Biochemist: This site on a CARD domain-containing protein from Eleutherodactylus coqui mixes greasy side chains with acids and bases, across helices and a C-terminal tail. How does an antibody Fv cover the former without stranding the latter?

Target: MISYCFLFIFTEKMQDLASATQRLSLREVSCGLSQHHSNHFLDIHLGDLTRLITMVAPVLDDLLPQKLISHEQYHNVHKEKSTEKQMRALYDCTSCLRDVDKDKVIKALRRHNPSSRIWELDSL

Starting Fv: VH: QVHLQQSGAELLRPGTSVKMSCKASGYTFSNYKLGWTKQRPGHGLEWIGDILSRFEFINYNEKFKGKATLTADKSSSTAYMQFSSLTSEDSAIYYCARIINLYLDKEPREYWGQGTSVTVSS VL: DIILTQDELSNPVTSGESVSISCRSSKSLDKFLGKIYFNWFLQRPGQSPQLLIYLASNRASGVSDRFSGSGSGTDFTLEISRVKAEDVGVYYCQQAQDLPYTFGGGTKLEIK

In silico complex, binder last:
């Protein structure tokens, strides 16, 4: 396995570009590298989630204090004009997270969408 | 390879409770729903509920809500179903099954346990 | 609750014949997320149920191509071609679209 800490370290050497560029660079690198590990429920069921999740705003309120999304990401998701677009934007913000952090996203989605049929439906 | 081993037959008195088990092997336990089904002679098959242990998702048939309690222990790959306040109507064979997953399985197949016979008699 | 009604087969079937088993739903099972959550099971004598057909028409892994499922709305059919002795048992339909999931009463297949 290639260590991707080198990309992170390389990005840090570009010091004065640090805060916004570093966050975007780390997210893009992590997403590219974790694609072959993306068998998580969040990744597999994105289509079902966009159709069945009706409450995204309260989920953002849970994720922000846990530092699973930034204030900028919070705003970008919140500004979307439909729940479907909000769910897709939320996925874009969280698709690079480690599986343990994606689990927290799923639990927050259930907490605020307890009646959604996504939790009833097996993939069968 | 995939195998579900259920606990042995139970003979119980009315008003008591029972906890039966379903031990899974040969697959990643937390990634698949495990369903529970009741079979009584003359009453066919009844769906009780299911559990997806990774996220602690549990669905119940409303008929069994408050009667059945589904749990799972991920470390031992074992699912449990507890029935409370047993009556003669609870005498049945109870099956656990690993429900297919269209996204994880290239060749979808359900695997069923052998069944646990429960007899409630006074 | 959705009630599934299965008719009885009137007579034992001759080995090698084809048989058709029907299941009628009390409520139309329209596509949900592009799928119709309707299944067929076989329970052979003394055995656990076996999934034969999922999503109305897909054969489960390891199921003979002699089995095929079809139907939509309220009417569903399981076809068994070239019936063999190993096909003896009770066939159940199931809807897994609306909670609670429900089964039909079963259709017994016997070979003379």
């Amino acid at each position: 396995m290639i260590s991707y800490c080198f990309l992170f370290i390389f990005t840090e050497k570009m010091q004065d570009l640090a805060s916004a560029t570093q966050r975007l660079s780390l997210r893009e690198v992590s997403c590219g590298l974790s694609q072959h590990h993306s068998n998580h429920f969040l990744d597999i069921h994105l289509g079902d989630l966009t159709r069945l999740i009706t409450m995204v705003a309260p989920v953002l309120d849970d994720l922000l204090p846990q530092k699973l999304i930034s204030h900028e990401q919070y705003h970008n998701v919140h500004k979307e004009k439909s729940t479907e677009k909000q769910m897709r934007a939320l996925y874009d913000c969280t698709s690079c997270l480690r599986d343990v952090d994606k689990d927290k996203v799923i639990k927050a989605l259930r907490r605020h969408n307890p009646s959604s049929r996504i939790w009833e439906l097996d993939s069968l | 390879q995939v195998h579900l081993q259920q606990s042995g037959a139970e003979l119980l008195r009315p008003g008591t409770s029972v906890k039966m088990s379903c031990k899974a092997s040969g697959y990643t336990f937390s990634n698949y729903k495990l369903g529970w089904t009741k079979q009584r002679p003359g009453h066919g098959l009844e769906w009780i509920g299911d559990i997806l242990s990774r996220f602690e998702f549990i669905n119940y048939n409303e008929k069994f809500k408050g009667k059945a309690t589904l749990t799972a222990d991920k470390s031992s790959s074992t699912a449990y179903m507890q029935f409370s306040s047993l009556t003669s109507e609870d005498s049945a064979i109870y099956y656990c099954a690993r429900i297919i997953n269209l996204y994880l399985d290239k060749e979808p197949r359900e695997y069923w346990g052998q069944g646990t016979s429960v007899t409630v008699s006074s | 609750d959705i009630i599934l009604t299965q008719d009885e087969l009137s007579n034992p079937v001759t080995s090698g014949e084809s048989v058709s088993i029907s299941c009628r739903s009390s409520k139309s099972l329209d596509k949900f997320l592009g799928k119709i959550y309707f299944n067929w099971f076989l329970q052979r004598p003394g055995q656990s149920p076996q999934l034969l057909i999922y999503l109305a028409s897909n054969r489960a892994s390891g199921v003979s191509d002699r089995f095929s499922g079809s139907g939509s709305g309220t009417d569903f059919t399981l076809e068994i071609s070239r019936v063999k002795a190993e096909d003896v048992g009770v066939y159940y339909c199931q809807q897994a679209q609306d909670l609670p999931y429900t089964f039909g009463g079963g259709t017994k297949l016997e070979i003379k």

Structural biologist: All structures and binding outcomes here are computed, not measured. Numbering runs sequentially along each chain, and the reference is the best design so far.

Biochemist: Take heavy-chain phenylalanine 55 to glutamine and light-chain phenylalanine 32 to leucine. The first ring touches target His40, Phe41, Asp103 and Ile106; the second, target Leu52, Arg117 and Leu121. What is expected?

Structural biologist: Binding is likely much impaired. No reliable pose emerges, perhaps because both patches lose aromatic cover.

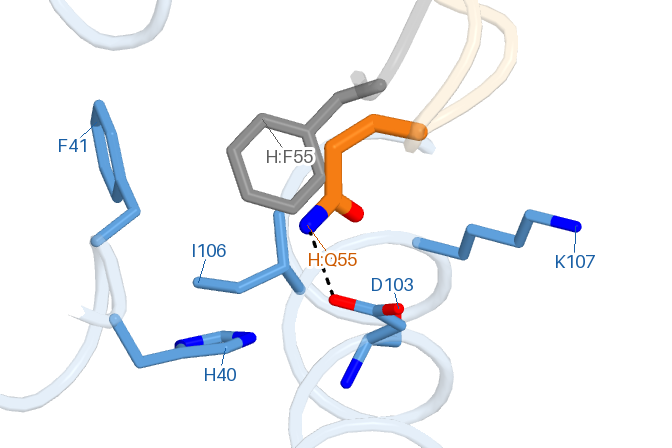
Heavy-chain phenylalanine 55 to glutamine near target Phe41 and Ile106, with old side chains gray, new ones orange and target residues blue. In every panel, a dashed line is a polar contact in that particular model; only those that persist from model to model count as bonds in the text.

Biochemist: Try heavy-chain leucine 102 and tyrosine 103 to phenylalanine, with light-chain leucine 55 to valine. Both leucines meet target Leu124, the light-chain one faintly; the tyrosine touches target Ile44 and His45 and hydrogen-bonds to Asp48. Does that hurt?

Structural biologist: No, predicted binding holds. Heavy-chain Phe102 meets target Ser123, light-chain Val55 loses contact, and heavy-chain Phe103 keeps the packing, so the hydroxyl seems dispensable.

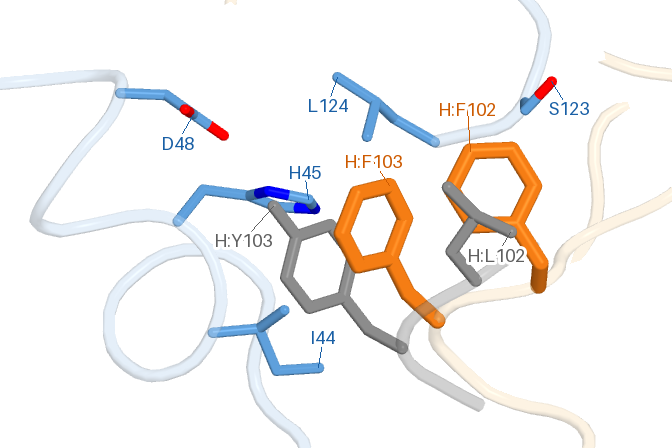
Heavy-chain leucine 102 and tyrosine 103 to phenylalanine, near target Ile44, Asp48 and Ser123.

Biochemist: What is the net effect of light-chain aspartate 98 to glutamate and tyrosine 101 to phenylalanine? They hold, respectively, a salt bridge to target Arg117 and a hydrogen bond to target Glu120's backbone.

Structural biologist: A predicted gain, making this the reference. Both bonds disappear, while the new ring meets target Asp122 and heavy-chain Asn101 bonds to target Leu124's backbone. The contacts don't clearly explain it.

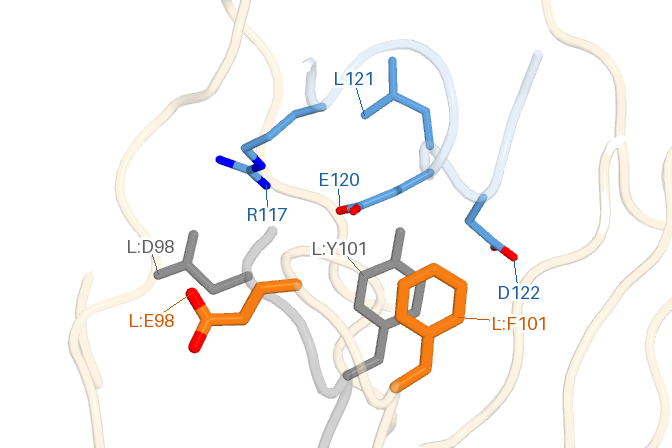
Light-chain aspartate 98 to glutamate and tyrosine 101 to phenylalanine, near target Arg117, Glu120 and Asp122.

Biochemist: Consider heavy-chain phenylalanine 55 to valine, with light-chain asparagine 39 to valine and glutamine 97 to proline. The asparagine grazes target Asp122; the glutamine's backbone bonds to target Arg117. Better or worse?

Structural biologist: Worse, by prediction. The light-chain bond goes, and heavy-chain Val55 reaches only target Asp103 and Lys107, probably too small to cover the hydrophobic patch.

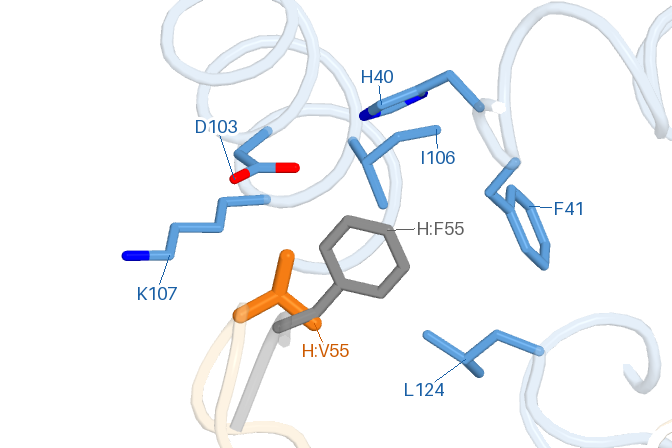
Heavy-chain phenylalanine 55 to valine, near target Phe41, Asp103 and Ile106.

Biochemist: True or false: heavy-chain glutamate 56 to aspartate with light-chain glycine 34 to asparagine weakens binding. The glutamate brushes target Lys107; the glycine has no stable contact.

Structural biologist: False; modelled binding barely shifts. Neither replacement engages the target, suggesting peripheral positions.

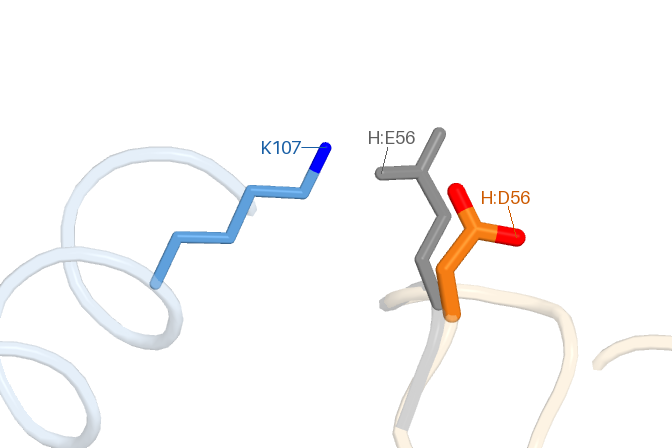
Heavy-chain glutamate 56 to aspartate, near target Lys107.

Biochemist: What about heavy-chain glutamate 56 to aspartate again, with tyrosine 103 to histidine? That tyrosine now touches target Ile44, His45 and Leu124.

Structural biologist: Likely comparable to the reference. The histidine retains only target Ile44, so a smaller ring apparently suffices.

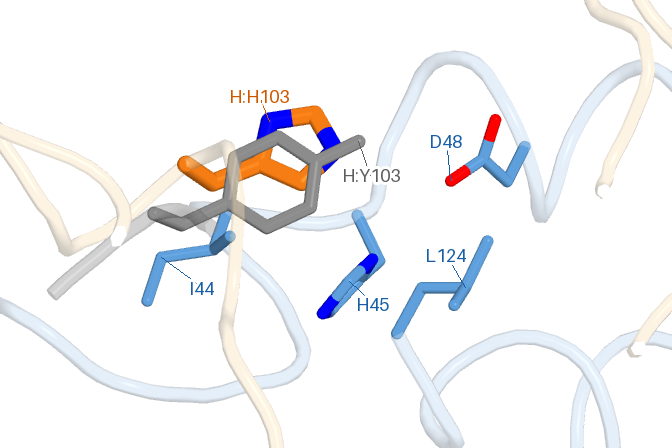
Heavy-chain tyrosine 103 to histidine, near target Ile44 and His45.

Biochemist: Would heavy-chain leucine 102 to proline with light-chain alanine 96 to lysine hurt? They touch target Ser123 and Asp122, respectively.

Structural biologist: No, it should help greatly, and this becomes the reference. The proline makes no lasting contact, but the lysine forms a salt bridge with target Asp122, which heavy-chain Asp50 and Glu110 no longer crowd. Charge pairing is a plausible cause, though the proline may contribute.

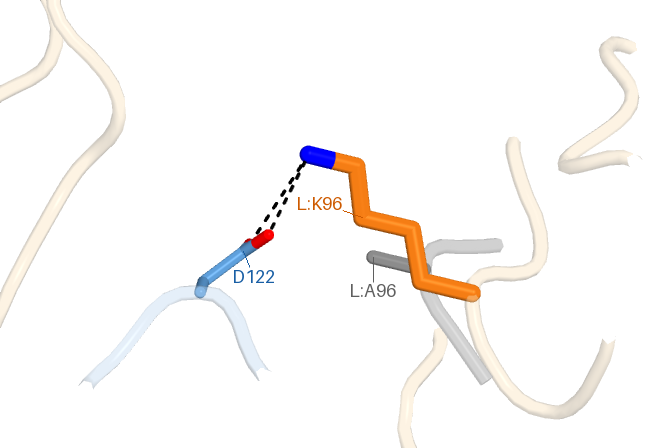
Light-chain alanine 96 to lysine, beside target Asp122.

Biochemist: What is the net effect of heavy-chain phenylalanine 55 to tyrosine and isoleucine 99 to valine? The ring covers target Phe41, Asp103, Ile106 and Lys107; the isoleucine touches target Asp122.

Structural biologist: A predicted loss. The valine keeps its contact, while the tyrosine trades target Phe41 and Lys107 for His40. Its hydroxyl may fit poorly.

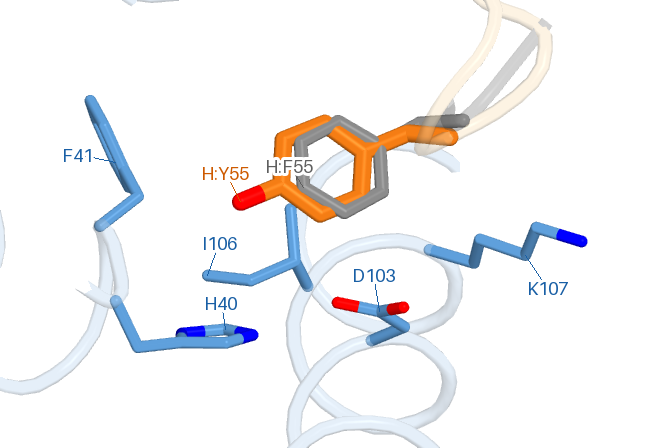
Heavy-chain phenylalanine 55 to tyrosine, near target His40, Phe41 and Ile106.

Biochemist: Pair heavy-chain phenylalanine 55 to tyrosine with asparagine 101 to leucine instead. The asparagine hydrogen-bonds to target Ser123's backbone. Does binding improve or worsen?

Structural biologist: It worsens sharply in the model. The tyrosine bonds to target Phe41's backbone, but the leucine cannot hydrogen-bond through its side chain, and some packing on target Leu124 disappears. A looser hold on the tail may be responsible.

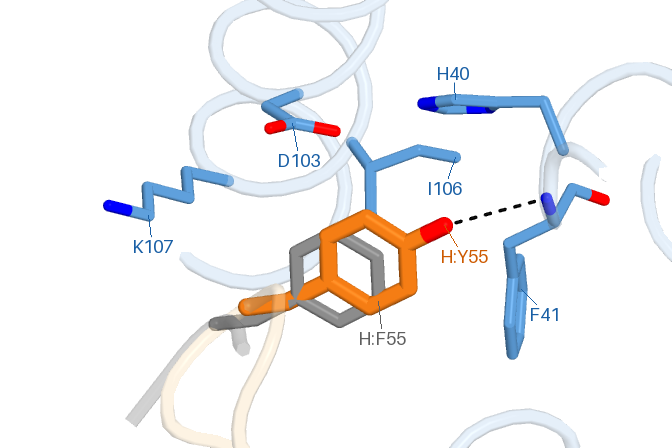
Heavy-chain phenylalanine 55 to tyrosine, near target Phe41 and Asp103.

Biochemist: True or false: heavy-chain phenylalanine 55 to proline and isoleucine 58 to threonine, with light-chain leucine 99 to lysine, weaken binding. The isoleucine's backbone bonds to target Arg110; the leucine touches target Glu120.

Structural biologist: True, it is predicted to be far weaker. Those two contacts survive, but the proline misses target Phe41 and Lys107 and may distort the loop.

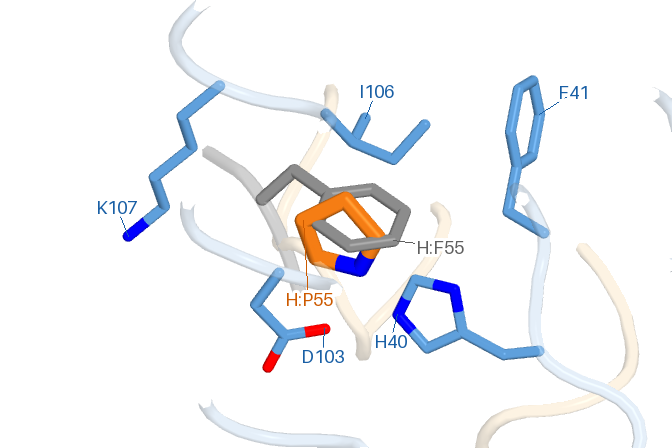
Heavy-chain phenylalanine 55 to proline, near target Asp103 and Ile106.

Biochemist: What is expected from heavy-chain isoleucine 99 to leucine, with light-chain isoleucine 36 to leucine and phenylalanine 101 to arginine? The first touches target Asp122, the second nothing steadily, and the third skims target Glu120.

Structural biologist: Likely improved, so this is the new reference. The leucines behave like their predecessors, while the arginine bonds to target Glu120's backbone and forms another salt bridge with Asp122. It probably suits this acidic stretch, though it isn't tested alone.

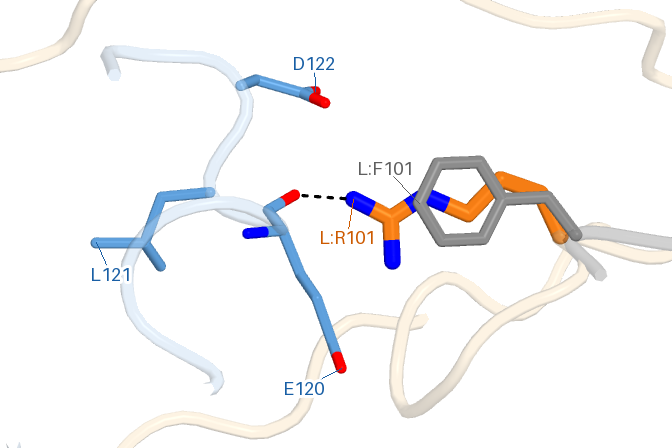
Light-chain phenylalanine 101 to arginine, near target Glu120 and Asp122.

Biochemist: Would heavy-chain leucine 99 to histidine and tyrosine 103 to isoleucine hurt? The leucine touches target Asp122; the tyrosine, target Ile44, His45 and Asp48.

Structural biologist: Yes, it likely does. The histidine gains a hydrogen bond to target Asp122, but the isoleucine drops His45 and Asp48. Since histidine at heavy-chain 103 is tolerated without those contacts, ring shape may matter, or the cost may lie at 99.

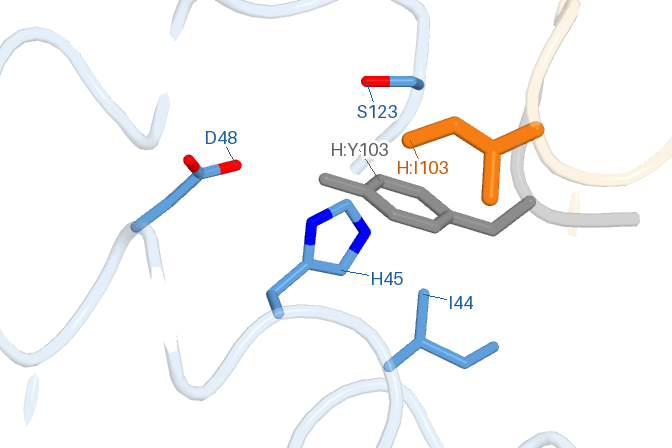
Heavy-chain tyrosine 103 to isoleucine, near target Ile44, His45 and Asp48.

Biochemist: What is the net effect of heavy-chain asparagine 31 to phenylalanine and leucine 52 to isoleucine? The asparagine grazes target Phe41; the leucine rests against target Phe41 and Leu124.

Structural biologist: A computed loss. Both positions let go of target Phe41, as do heavy-chain Arg54 and Phe55. Altered branching may disturb that cluster.

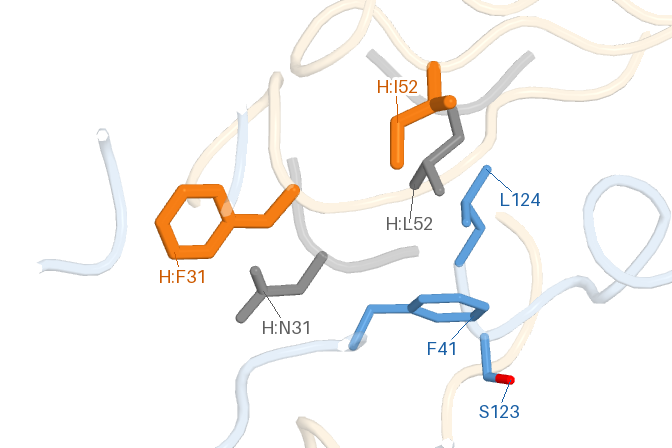
Heavy-chain asparagine 31 to phenylalanine and leucine 52 to isoleucine, near target Phe41 and Leu124.

Biochemist: Consider heavy-chain phenylalanine 55 to arginine and phenylalanine 57 to glutamine, with light-chain glutamate 98 to lysine. Together the rings cover target Phe41, Asp103, Ile106, Lys107, Arg110, Trp119 and Leu124; the glutamate brushes target Arg117 and Glu120. Better or worse?

Structural biologist: Much worse, by prediction. The lysine loses contact. The arginine and glutamine bond to the backbone of target Leu124 and Trp119, which apparently cannot repay the lost packing.

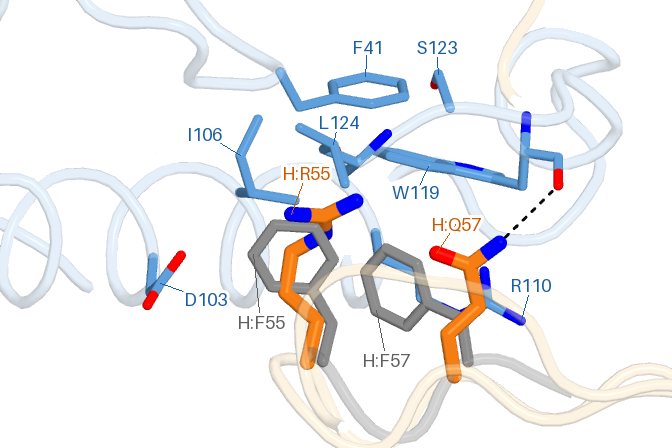
Heavy-chain phenylalanine 55 to arginine and phenylalanine 57 to glutamine, near target Ile106, Trp119 and Leu124.

Biochemist: True or false: heavy-chain proline 102 to valine with light-chain phenylalanine 32 to tyrosine weakens binding. The proline grazes target Ser123; the ring touches target Leu52, Arg117 and Leu121.

Structural biologist: True, modelled binding falls steeply. Both replacements keep the same partners, so their contacts don't explain it. A buried hydroxyl or a more flexible loop could.

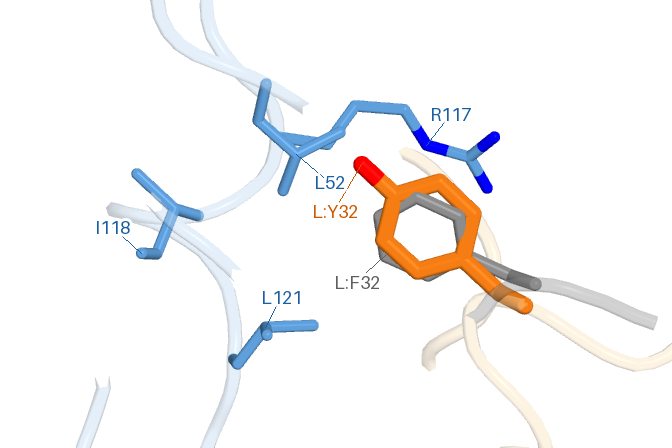
Light-chain phenylalanine 32 to tyrosine, near target Leu52, Arg117 and Leu121.

Biochemist: What about heavy-chain asparagine 31 to tyrosine and arginine 54 to glutamine? Both meet target Phe41, the asparagine faintly, and the arginine forms a salt bridge with target Asp103.

Structural biologist: Binding is likely much impaired. The tyrosine meets target Asn39, and the glutamine hydrogen-bonds to target His40 and Asp103, probably a poor substitute for charge pairing and packing.

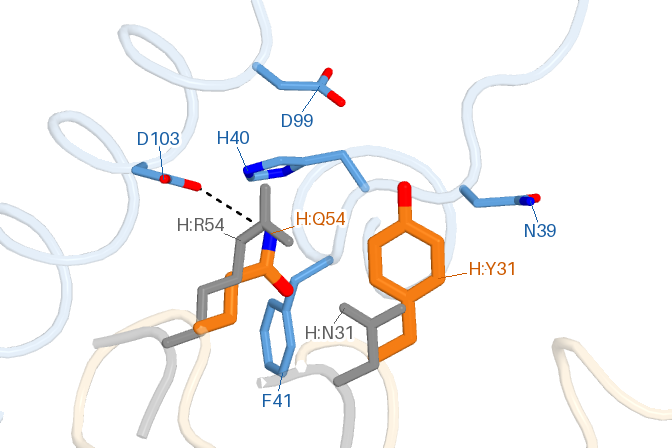
Heavy-chain asparagine 31 to tyrosine and arginine 54 to glutamine, near target Asn39, His40 and Asp103.

Biochemist: Would heavy-chain arginine 54 to lysine and phenylalanine 55 to valine hurt? Both touch target Phe41 and Asp103, and the ring also reaches Ile106, Lys107 and Leu124.

Structural biologist: Yes, it likely does. The lysine preserves the salt bridge, but neither replacement covers target Phe41, Ile106 or Leu124. Charge alone seems insufficient.

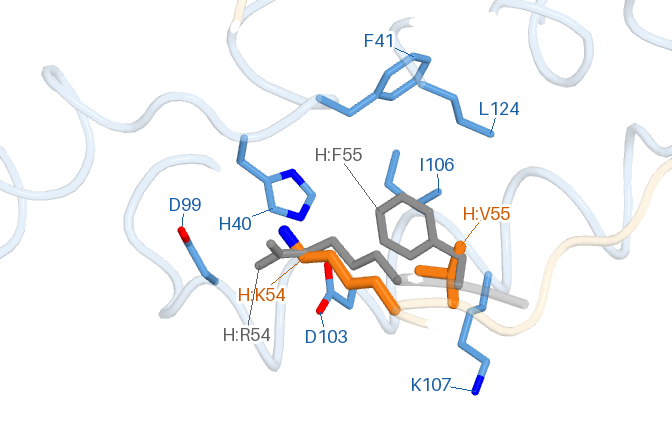
Heavy-chain arginine 54 to lysine and phenylalanine 55 to valine, near target Phe41, Asp103 and Ile106.

Biochemist: Which design comes out best?

Structural biologist: The one carrying heavy-chain Leu99 and Pro102 with light-chain Leu36, Lys96, Glu98 and Arg101. Its interface is confidently modelled, and it is predicted to bind far better than the start.

Final Fv: VH: QVHLQQSGAELLRPGTSVKMSCKASGYTFSNYKLGWTKQRPGHGLEWIGDILSRFEFINYNEKFKGKATLTADKSSSTAYMQFSSLTSEDSAIYYCARLINPYLDKEPREYWGQGTSVTVSS VL: DIILTQDELSNPVTSGESVSISCRSSKSLDKFLGKLYFNWFLQRPGQSPQLLIYLASNRASGVSDRFSGSGSGTDFTLEISRVKAEDVGVYYCQQKQELPRTFGGGTKLEIK

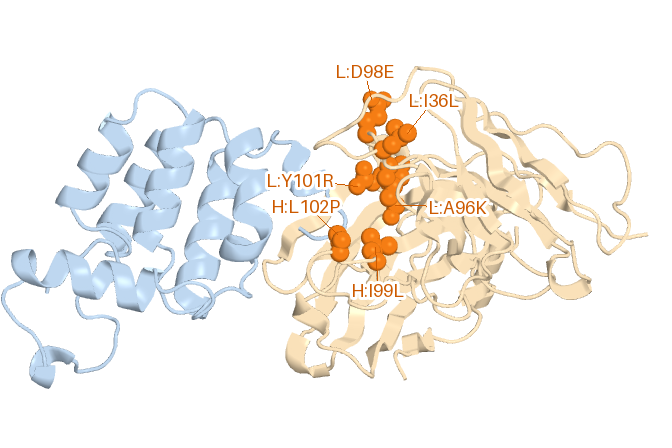
The final complex, with target pale blue, binder pale orange and side chains that differ from the start as orange spheres.

Biochemist: So what does this target want?

Structural biologist: The predictions favor positive side chains at light-chain 96 and 101 for target Asp122, and arginine at heavy-chain 54 for target Asp103. They favor phenylalanine at heavy-chain 55 and 57, with leucine at 52, over the patch around target Phe41 and Ile106, and phenylalanine at light-chain 32 against target Leu52 and Leu121. Heavy-chain 103 accepts several rings beside target Ile44, and heavy-chain Asn101 and Pro102 seem worth keeping near the tail. Avoid shrinking those phenylalanines or making them polar, even with one hydroxyl, though every such mutation comes with others, so individual blame remains an inference.